The target was an acyl-CoA dehydrogenase family protein from Gammaproteobacteria, possibly a single domain of it. Its site was a largely nonpolar helical surface with a few charged side chains and an adjoining loop.

Target sequence: MPDFIQVPALEGIVDRLRIAFAATAEHYDRTASFPFENFDRLSDAGLLALTVPRKFGGAGAGLADAVAVVGGIARGEPSTALVLAMQYA

The starting design was a three-helix minibinder of 68 residues: MSYLELLMEIALFFRSSSSGRELRDKFLRTMDEAERIAADEDADDETLEAKFEELLEIAREVAREAEQ

Backbone model:
């Protein structure tokens, strides 16, 4: 059964992810490590399939929602946001 | 190539080079513009689509530079 994001909570979910990604970004910079867990968190929140139509197991969101998500994530960690934007294309 | 490998290369590119930082900042400025358009109830769909395509062109340039 596909997991669906709850659309009314999208802003809240993105804000929590932004804060979490920002909090670990200095750690990644200091240790020369990479934010691999960021994409796991995006997947768990249903954000990787955000724009996929619901009949194919996604949330069916439009471009304005995709832009809001990418922009919110970019304020926390820009490389994650850039890759996410490419995923939505 | 996995999205994880691409993420690693882009993150390193943004941290380690002046051209990476410049492209990161260009992406962020263009992202701000896209968000303003997305929030504007008077903007038409075509305007948002064009700005998102602009974002994607920057993202593709970053990916190309990061992989070099």
């Amino acid at each position: 059964m596909p997991d669906f994001i709850q659309v009314p909570a999208l802003e809240g979910i993105v804000d929590r992810l932004r804060i979490a990604f920002a909090a670990t970004a200095e750690h990644y910079d200091r240790t020369a490590s990479f934010p691999f867990e960021n994409f796991d968190r995006l997947s768990d929140a249903g954000l990787l399939a955000l724009t996929v139509p619901r009949k194919f197991g996604g949330a069916g969101a439009g471009l304005a929602d995709a832009v809001a998500v990418v922009g919110g994530i970019a304020r926390g960690e820009p490389s994650t946001a850039l890759v996410l934007a490419m995923q939505y294309a | 190539m996995s999205y994880l490998e691409l993420l690693m290369e882009i993150a390193l590119f943004f941290r380690s080079s002046s051209s990476g930082r410049e492209l990161r900042d260009k992406f962020l400025r263009t992202m701000d513009e896209a968000e303003r358009i997305a929030a504007d109830e008077d903007a038409d769909d075509e305007t948002l689509e064009a700005k998102f395509e602009e974002l994607l062109e920057i993202a593709r340039e970053v990916a190309r530079e990061a992989e070099q």

All structures and outcomes here were model predictions, untested by experiment. Each round edited the parent, meaning the best design up to that point.

## Round 1: positions 11 and 35

For this binder, Ala11→Lys + Glu35→Leu was predicted to hinder binding. On helix 1, Ala11 had only grazed the target, whereas lysine formed salt bridges with target Asp29 and Glu77. On helix 2, Leu35 reached target Val67 but gave up glutamate's salt bridge to target Arg75. Binder Arg15 also lost its hydrogen bond to the target's Ser33 backbone. These losses may have outweighed the new charge pairs, and the parent stayed.

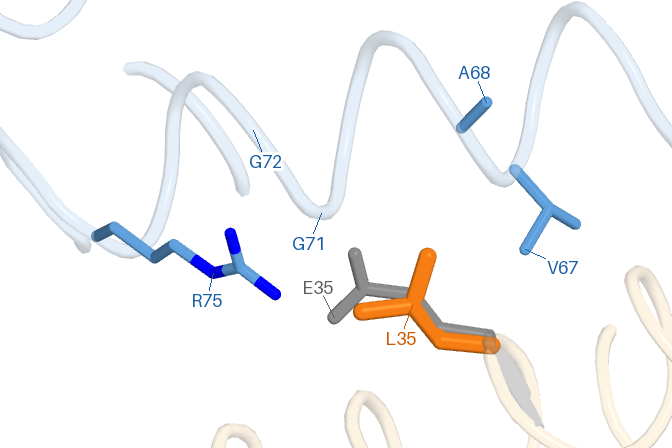
Glu35→Leu near target Val67, Gly71 and Arg75, with the old side chain gray, the new one orange and target residues blue. In every panel, a dashed line is a polar contact in that particular model; the discussion ignores those that don't recur across predictions.

## Round 2: positions 8 and 12

The helix 1 edits Met8→Thr + Leu12→Val left predicted binding about as it was. The shorter Thr8 kept target Phe34 but lost Phe36, while Val12 settled against target Ala32, where leucine had only brushed target Phe34. Small packing gains and losses plausibly cancelled, and neither edit was kept.

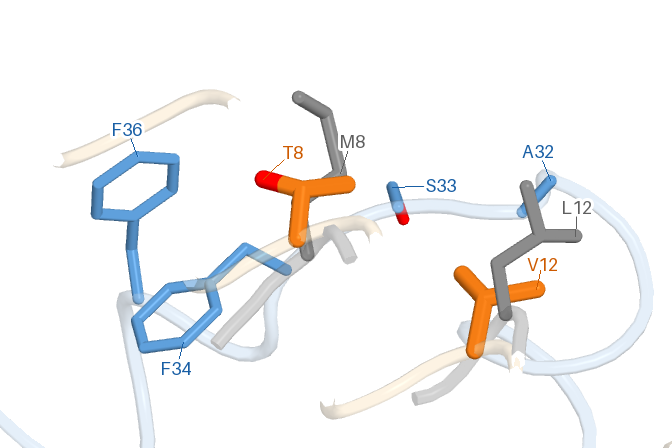
Met8→Thr + Leu12→Val beside target Ala32, Ser33, Phe34 and Phe36.

## Round 3: positions 8 and 52

The Met8→Arg + Phe52→Ala variant, set against the parent, was modelled as an equivalent binder. Arg8 still lay against target Phe34 and Phe36, presumably using its long hydrocarbon stem as methionine had. On helix 3, Ala52 retained target Leu63 but lost Val67, suggesting that the ring was dispensable. The parent was unchanged.

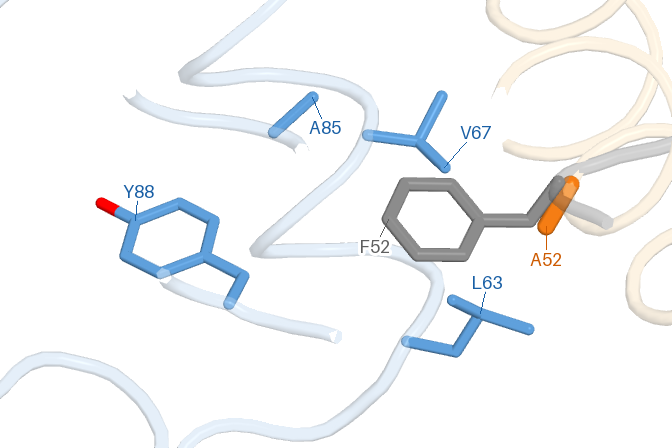
Phe52→Ala with target Leu63, Val67, Ala85 and Tyr88.

## Round 4: positions 4 and 63

For this binder, Leu4→Phe + Ala63→Ser was predicted to be binding-neutral. Near the start of helix 1, Phe4 met target Phe36 just as leucine had. Binder position 63, on helix 3, only skimmed target Met86 with either side chain. Neither edit found a new partner, and neither was carried forward.

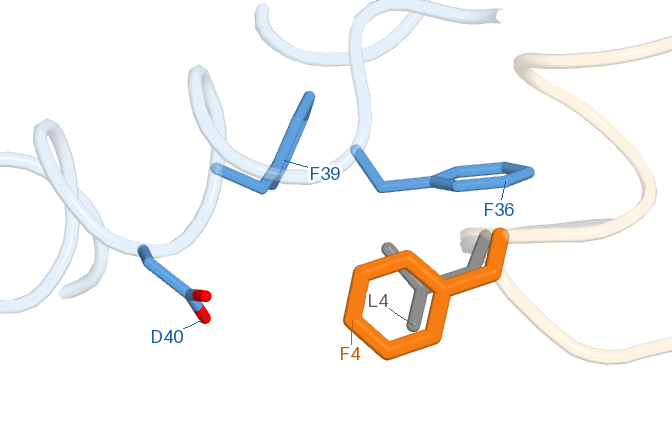
Leu4→Phe near target Phe36, Phe39 and Asp40.

## Round 5: positions 27 and 53

On helices 2 and 3, Phe27→Trp + Glu53→Asp strengthened predicted binding. Trp27 preserved phenylalanine's contacts with target Ala81 and Leu82 and extended to Val70. Binder position 53 had no lasting contact before or after, so better filling of a nonpolar hollow by the larger ring was the likelier explanation, though it was not tested alone. Binder Arg15 also gained a hydrogen bond to target Ser79. Both edits entered the parent.

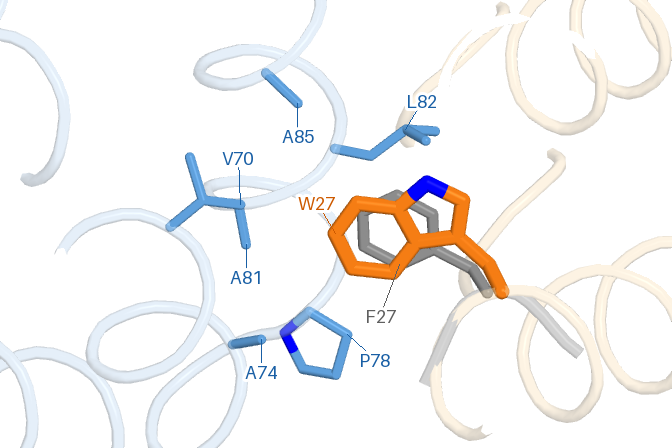
Phe27→Trp among target Val70, Ala74, Ala81 and Leu82.

## Round 6: positions 10, 52 and 59

The Ile10→Val + Phe52→Trp + Ala59→Gly variant was computed to be a weaker binder than the parent. Val10, on helix 1, rested on target Leu82, which isoleucine had only grazed. Trp52 added bulk against the same target residues as before, Leu63, Val67 and Ala85. Gly59 surrendered alanine's packing on target Leu82 and Met86. Crowding or a more flexible helix 3 could have contributed, and all three edits were dropped.

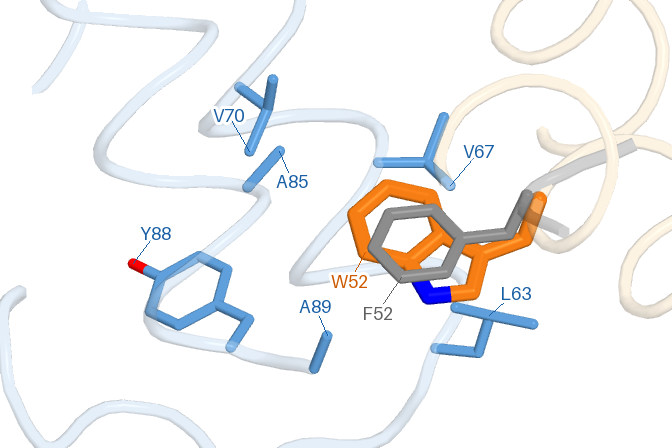
Phe52→Trp facing target Leu63, Val67 and Ala85.

## Round 7: positions 11 and 48

For this binder, Ala11→Thr + Leu48→Arg was modelled as binding-neutral. Thr11 kept target Phe34 and added Ser79. On helix 3, Arg48 lost leucine's nonpolar fit against target Leu63 and Ala64, keeping only a glancing contact with the former. The gain may have offset the loss, and the parent stood.

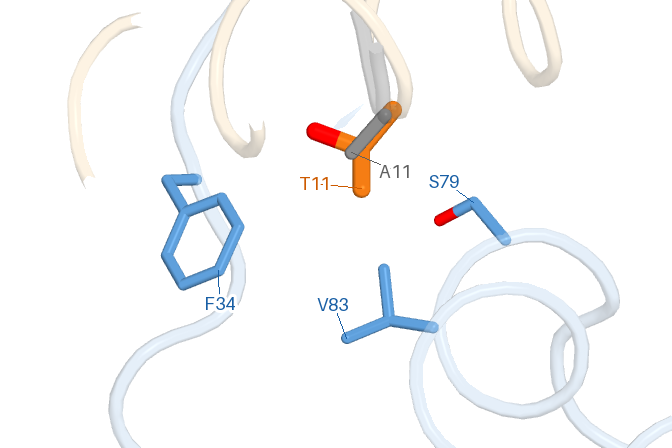
Ala11→Thr with target Phe34, Ser79 and Val83.

## Round 8: positions 8, 16 and 32

Across helices 1 and 2, Met8→Ile + Ser16→Asn + Asp32→Ala strengthened modelled binding. Ile8 covered target Phe34 and Phe36 as methionine had, and binder position 32 remained without a steady partner. Ser16 had lacked one too, but Asn16 hydrogen-bonded to the backbone of target Asp29 and leaned on target Ala32. The amide's longer reach offered the most visible explanation, although the edits were not separated. All three were carried forward.

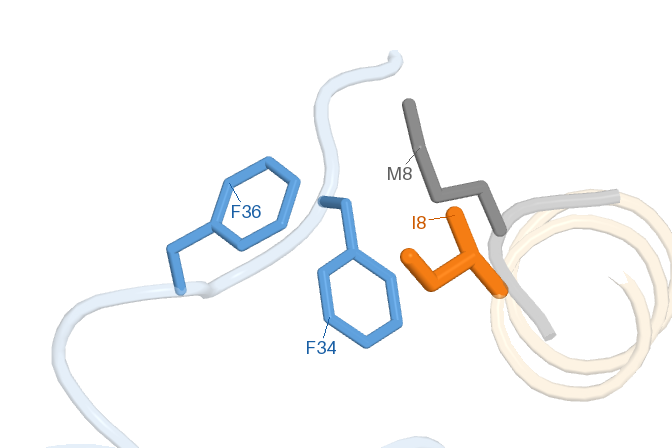
Met8→Ile beside target Phe34 and Phe36.

## Round 9: positions 35, 38 and 56

The Glu35→Phe + Ala38→Ile + Leu56→Lys variant, set against the parent, was predicted to be a far weaker binder. It could not be placed reliably on the target, so its contacts were unknown. In the parent, Glu35 paired with target Arg75, Ala38 sat against target Ala64 and Val67, and Leu56 touched target Ala89. A lost salt bridge, crowding and a charge on a nonpolar patch were all possible causes. The variant was discarded.

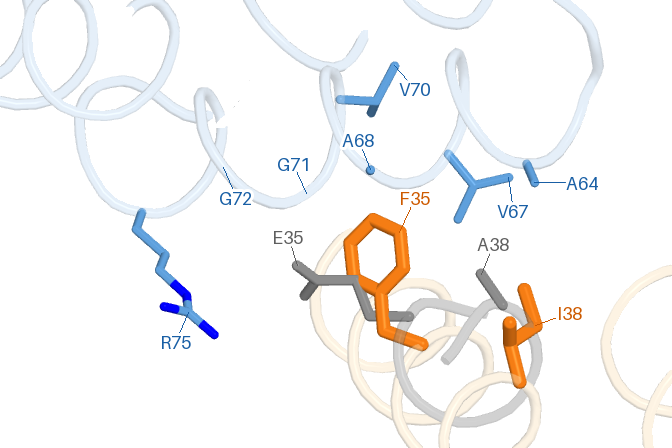
Glu35→Phe + Ala38→Ile with target Ala64, Val67, Gly71 and Arg75.

## Round 10: positions 26 and 59

For this binder, Lys26→Glu + Ala59→Gly was computed to be binding-neutral. The charge reversal on helix 2 involved no stable target contact. Gly59 again lost packing on target Leu82 and Met86, which suggested that glycine alone had not caused the decline in round 6. The parent was retained.

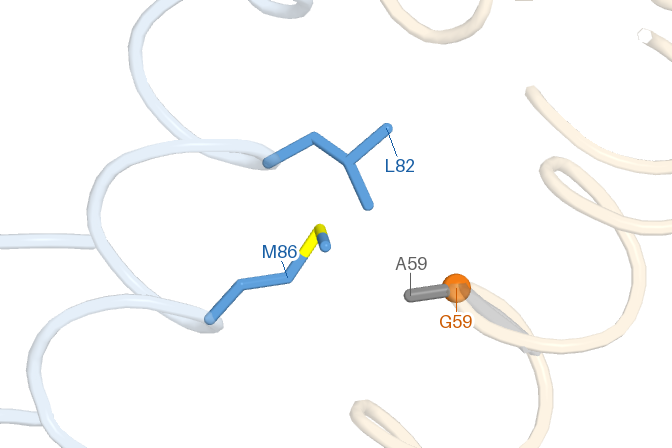
Ala59→Gly opposite target Leu82 and Met86.

## Round 11: positions 14 and 35

At the interface, Phe14→Tyr + Glu35→Lys greatly weakened predicted binding. No trustworthy arrangement of the complex emerged, leaving only the old contacts as a guide. Phe14, on helix 1, had nestled against target Pro78, Ser79 and Leu82, where an added hydroxyl might be costly to bury. Lys35 would have put a positive charge near target Arg75, possibly turning attraction into repulsion. Neither edit was kept.

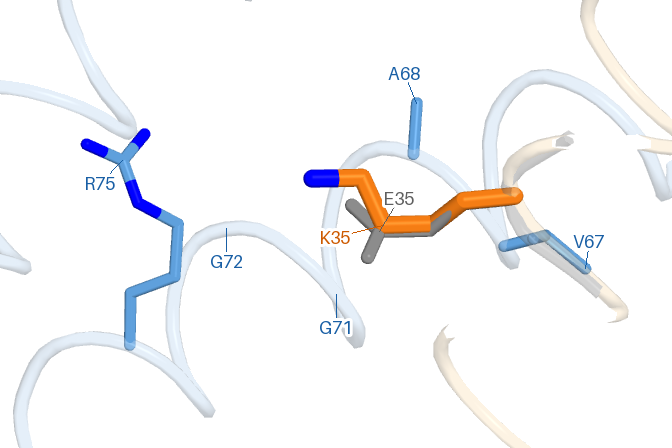
Glu35→Lys near target Gly71, Gly72 and Arg75.

## Round 12: positions 10, 25 and 31

The Ile10→Val + Asp25→Lys + Met31→Leu variant was modelled as a stronger binder than the parent. Val10 drew back from target Met86, and binder position 25 stayed out of steady contact. On helix 2, Leu31 kept target Val70 and Gly71 but lost Val67. The contacts did not explain the gain, although leucine has less flexibility to lose on burial than methionine. All three edits joined the parent.

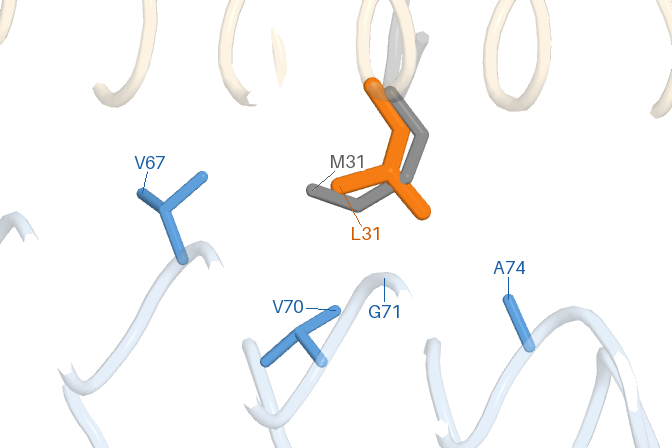
Met31→Leu among target Val67, Val70, Gly71 and Ala74.

## Round 13: positions 48 and 56

For this binder, Leu48→Ala + Leu56→Ile was expected to be binding-neutral. Ala48 largely withdrew from target Leu63 and Ala64, while Ile56 held target Ala89 and added Ala85. As in round 7, the binder seemed able to spare Leu48. The parent did not change.

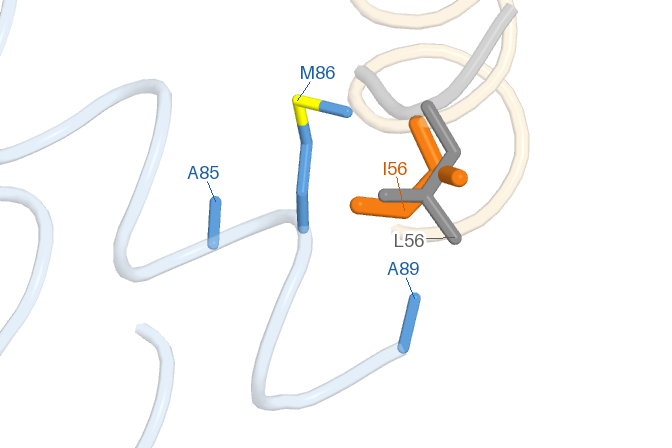
Leu56→Ile beside target Ala85, Met86 and Ala89.

## Round 14: positions 15 and 35

Replacing two charged residues, Arg15→Asn + Glu35→Leu sharply weakened computed binding. Arg15 had hydrogen-bonded to target Ser79 and to the backbone of target Tyr28 and Ser33. The shorter Asn15 bonded to target Glu77 and Ser79 but missed those backbone groups, and binder Asn16 lost its bond to target Asp29. Leu35 again forfeited the salt bridge with target Arg75. Disrupting two polar anchors together probably explained the large drop, and the edits were set aside.

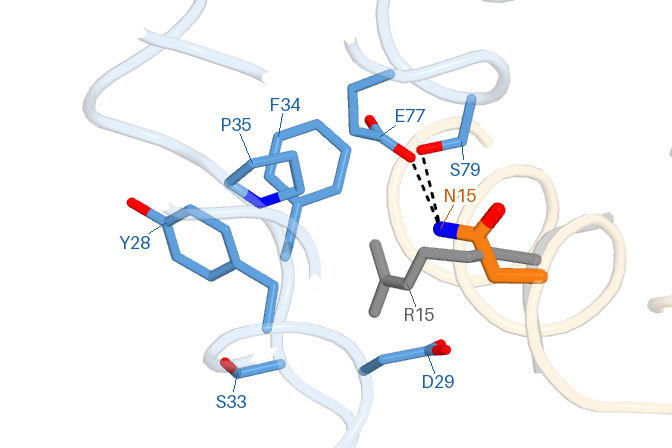
Arg15→Asn with target Tyr28, Asp29, Ser33, Glu77 and Ser79.

## Round 15: positions 3, 14 and 15

The Tyr3→Phe + Phe14→Trp + Arg15→Ile variant, set against the parent, was predicted to be a much weaker binder. Tyr3 had hardly touched the target, whereas Phe3 engaged a patch including target Phe39, Leu42 and Val83. Trp14 kept phenylalanine's partners. Ile15, however, made no steady contact, and binder Asn16 lost its hydrogen bond. New nonpolar packing apparently could not replace the polar network, and the parent remained.

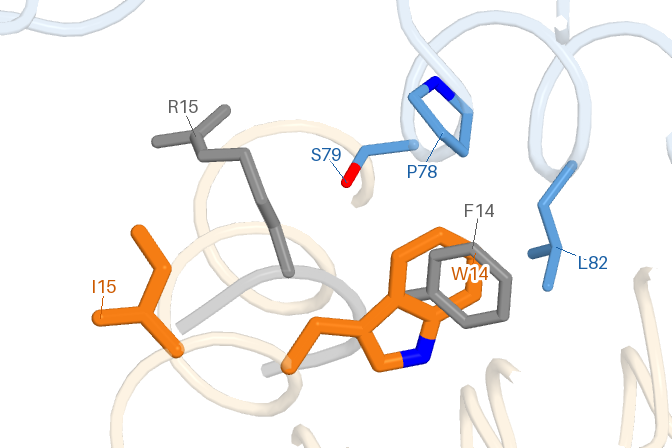
Phe14→Trp + Arg15→Ile near target Pro78, Ser79 and Leu82, with the old binder laid onto the new pose.

## Round 16: positions 12, 48 and 59

For this binder, Leu12→Ile + Leu48→Tyr + Ala59→Tyr was predicted to hinder binding severely. Ile12 preserved contact with target Ala32 and Ser33, Tyr48 kept target Leu63 but lost Ala64, and Tyr59 added target Leu82 to Met86. Elsewhere, binder Glu35, Ala38 and Glu49 lost packing on target Gly71, Val67 and Leu63, respectively. One or both bulky tyrosines may have pushed helices 2 and 3 out of their close fit. None of the edits was kept.

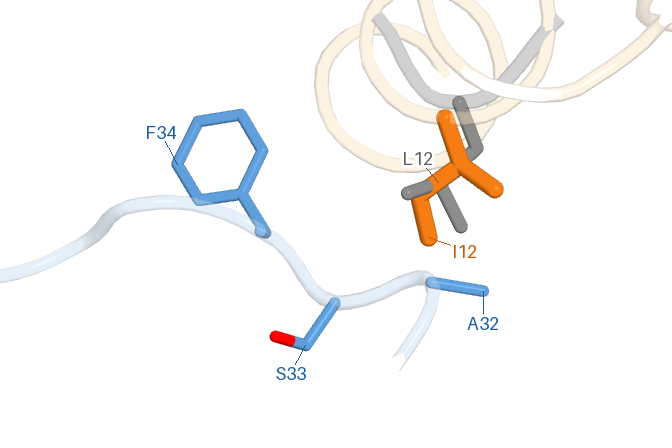
Leu12→Ile beside target Ala32, Ser33 and Phe34.

## Round 17: positions 7, 8 and 15

The helix 1 edits Leu7→Lys + Ile8→Val + Arg15→Tyr greatly weakened modelled binding. Leu7 had lain on target Val83 and Met86, whereas lysine met target Phe34, Pro35, Phe39 and Thr80. Val8 retained target Phe34. Tyr15 held none of arginine's contacts, and binder Asn16 lost target Asp29 and Ala32. Helix 1 may have shifted on losing its polar anchor and gaining a charge on its nonpolar face. The parent was kept.

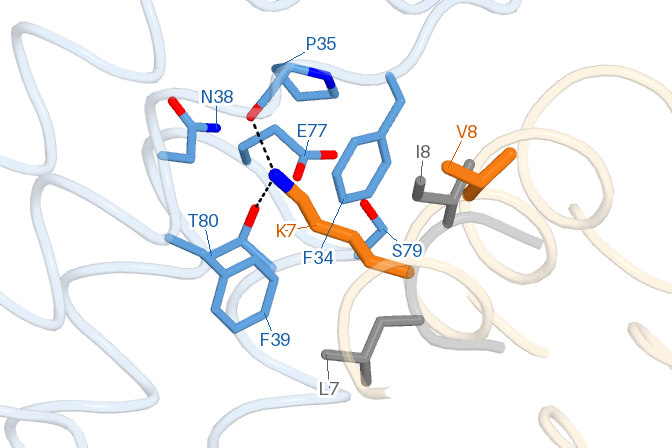
Leu7→Lys + Ile8→Val near target Phe34, Pro35, Phe39 and Thr80, with the old binder laid onto the new pose.

## The resulting design

The best design came from round 12 and was predicted to bind far better than the start. It carried Met8→Ile + Ile10→Val + Ser16→Asn + Asp25→Lys + Phe27→Trp + Met31→Leu + Asp32→Ala + Glu53→Asp, and its interface was modelled with confidence.

Final sequence: MSYLELLIEVALFFRNSSSGRELRKKWLRTLAEAERIAADEDADDETLEAKFDELLEIAREVAREAEQ

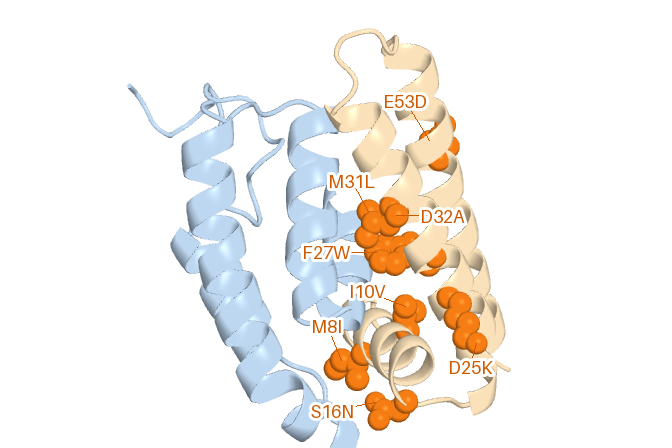
The whole final complex, with the target pale blue, the binder pale orange and side chains that differ from the start as orange spheres.

## What the predictions favored

The predictions favored a nonpolar core with two polar anchors. One was binder Arg15, hydrogen-bonding to target Tyr28, Ser33 and Ser79, supported by binder Asn16 on the target's Asp29 backbone. The other was acidic binder Glu35, opposite target Arg75. Every variant that replaced Arg15 or Glu35 fared worse, although each carried other edits too.

In the core, the favored binder side chains were aromatic Phe14 against target Pro78 and Leu82, the larger Trp27 reaching target Val70, and aliphatic Leu31 over target Gly71. Binder Leu7 and the small Ala38 extended this packing, while binder positions 8, 12, 48, 52 and 56 each tolerated some substitution.

The changes to avoid, by inference from combined edits, were trading either anchor for nonpolar contact, facing target Arg75 with a positive charge, putting lysine at binder positions 7 or 56, and adding bulk at binder positions 38, 52 or 59.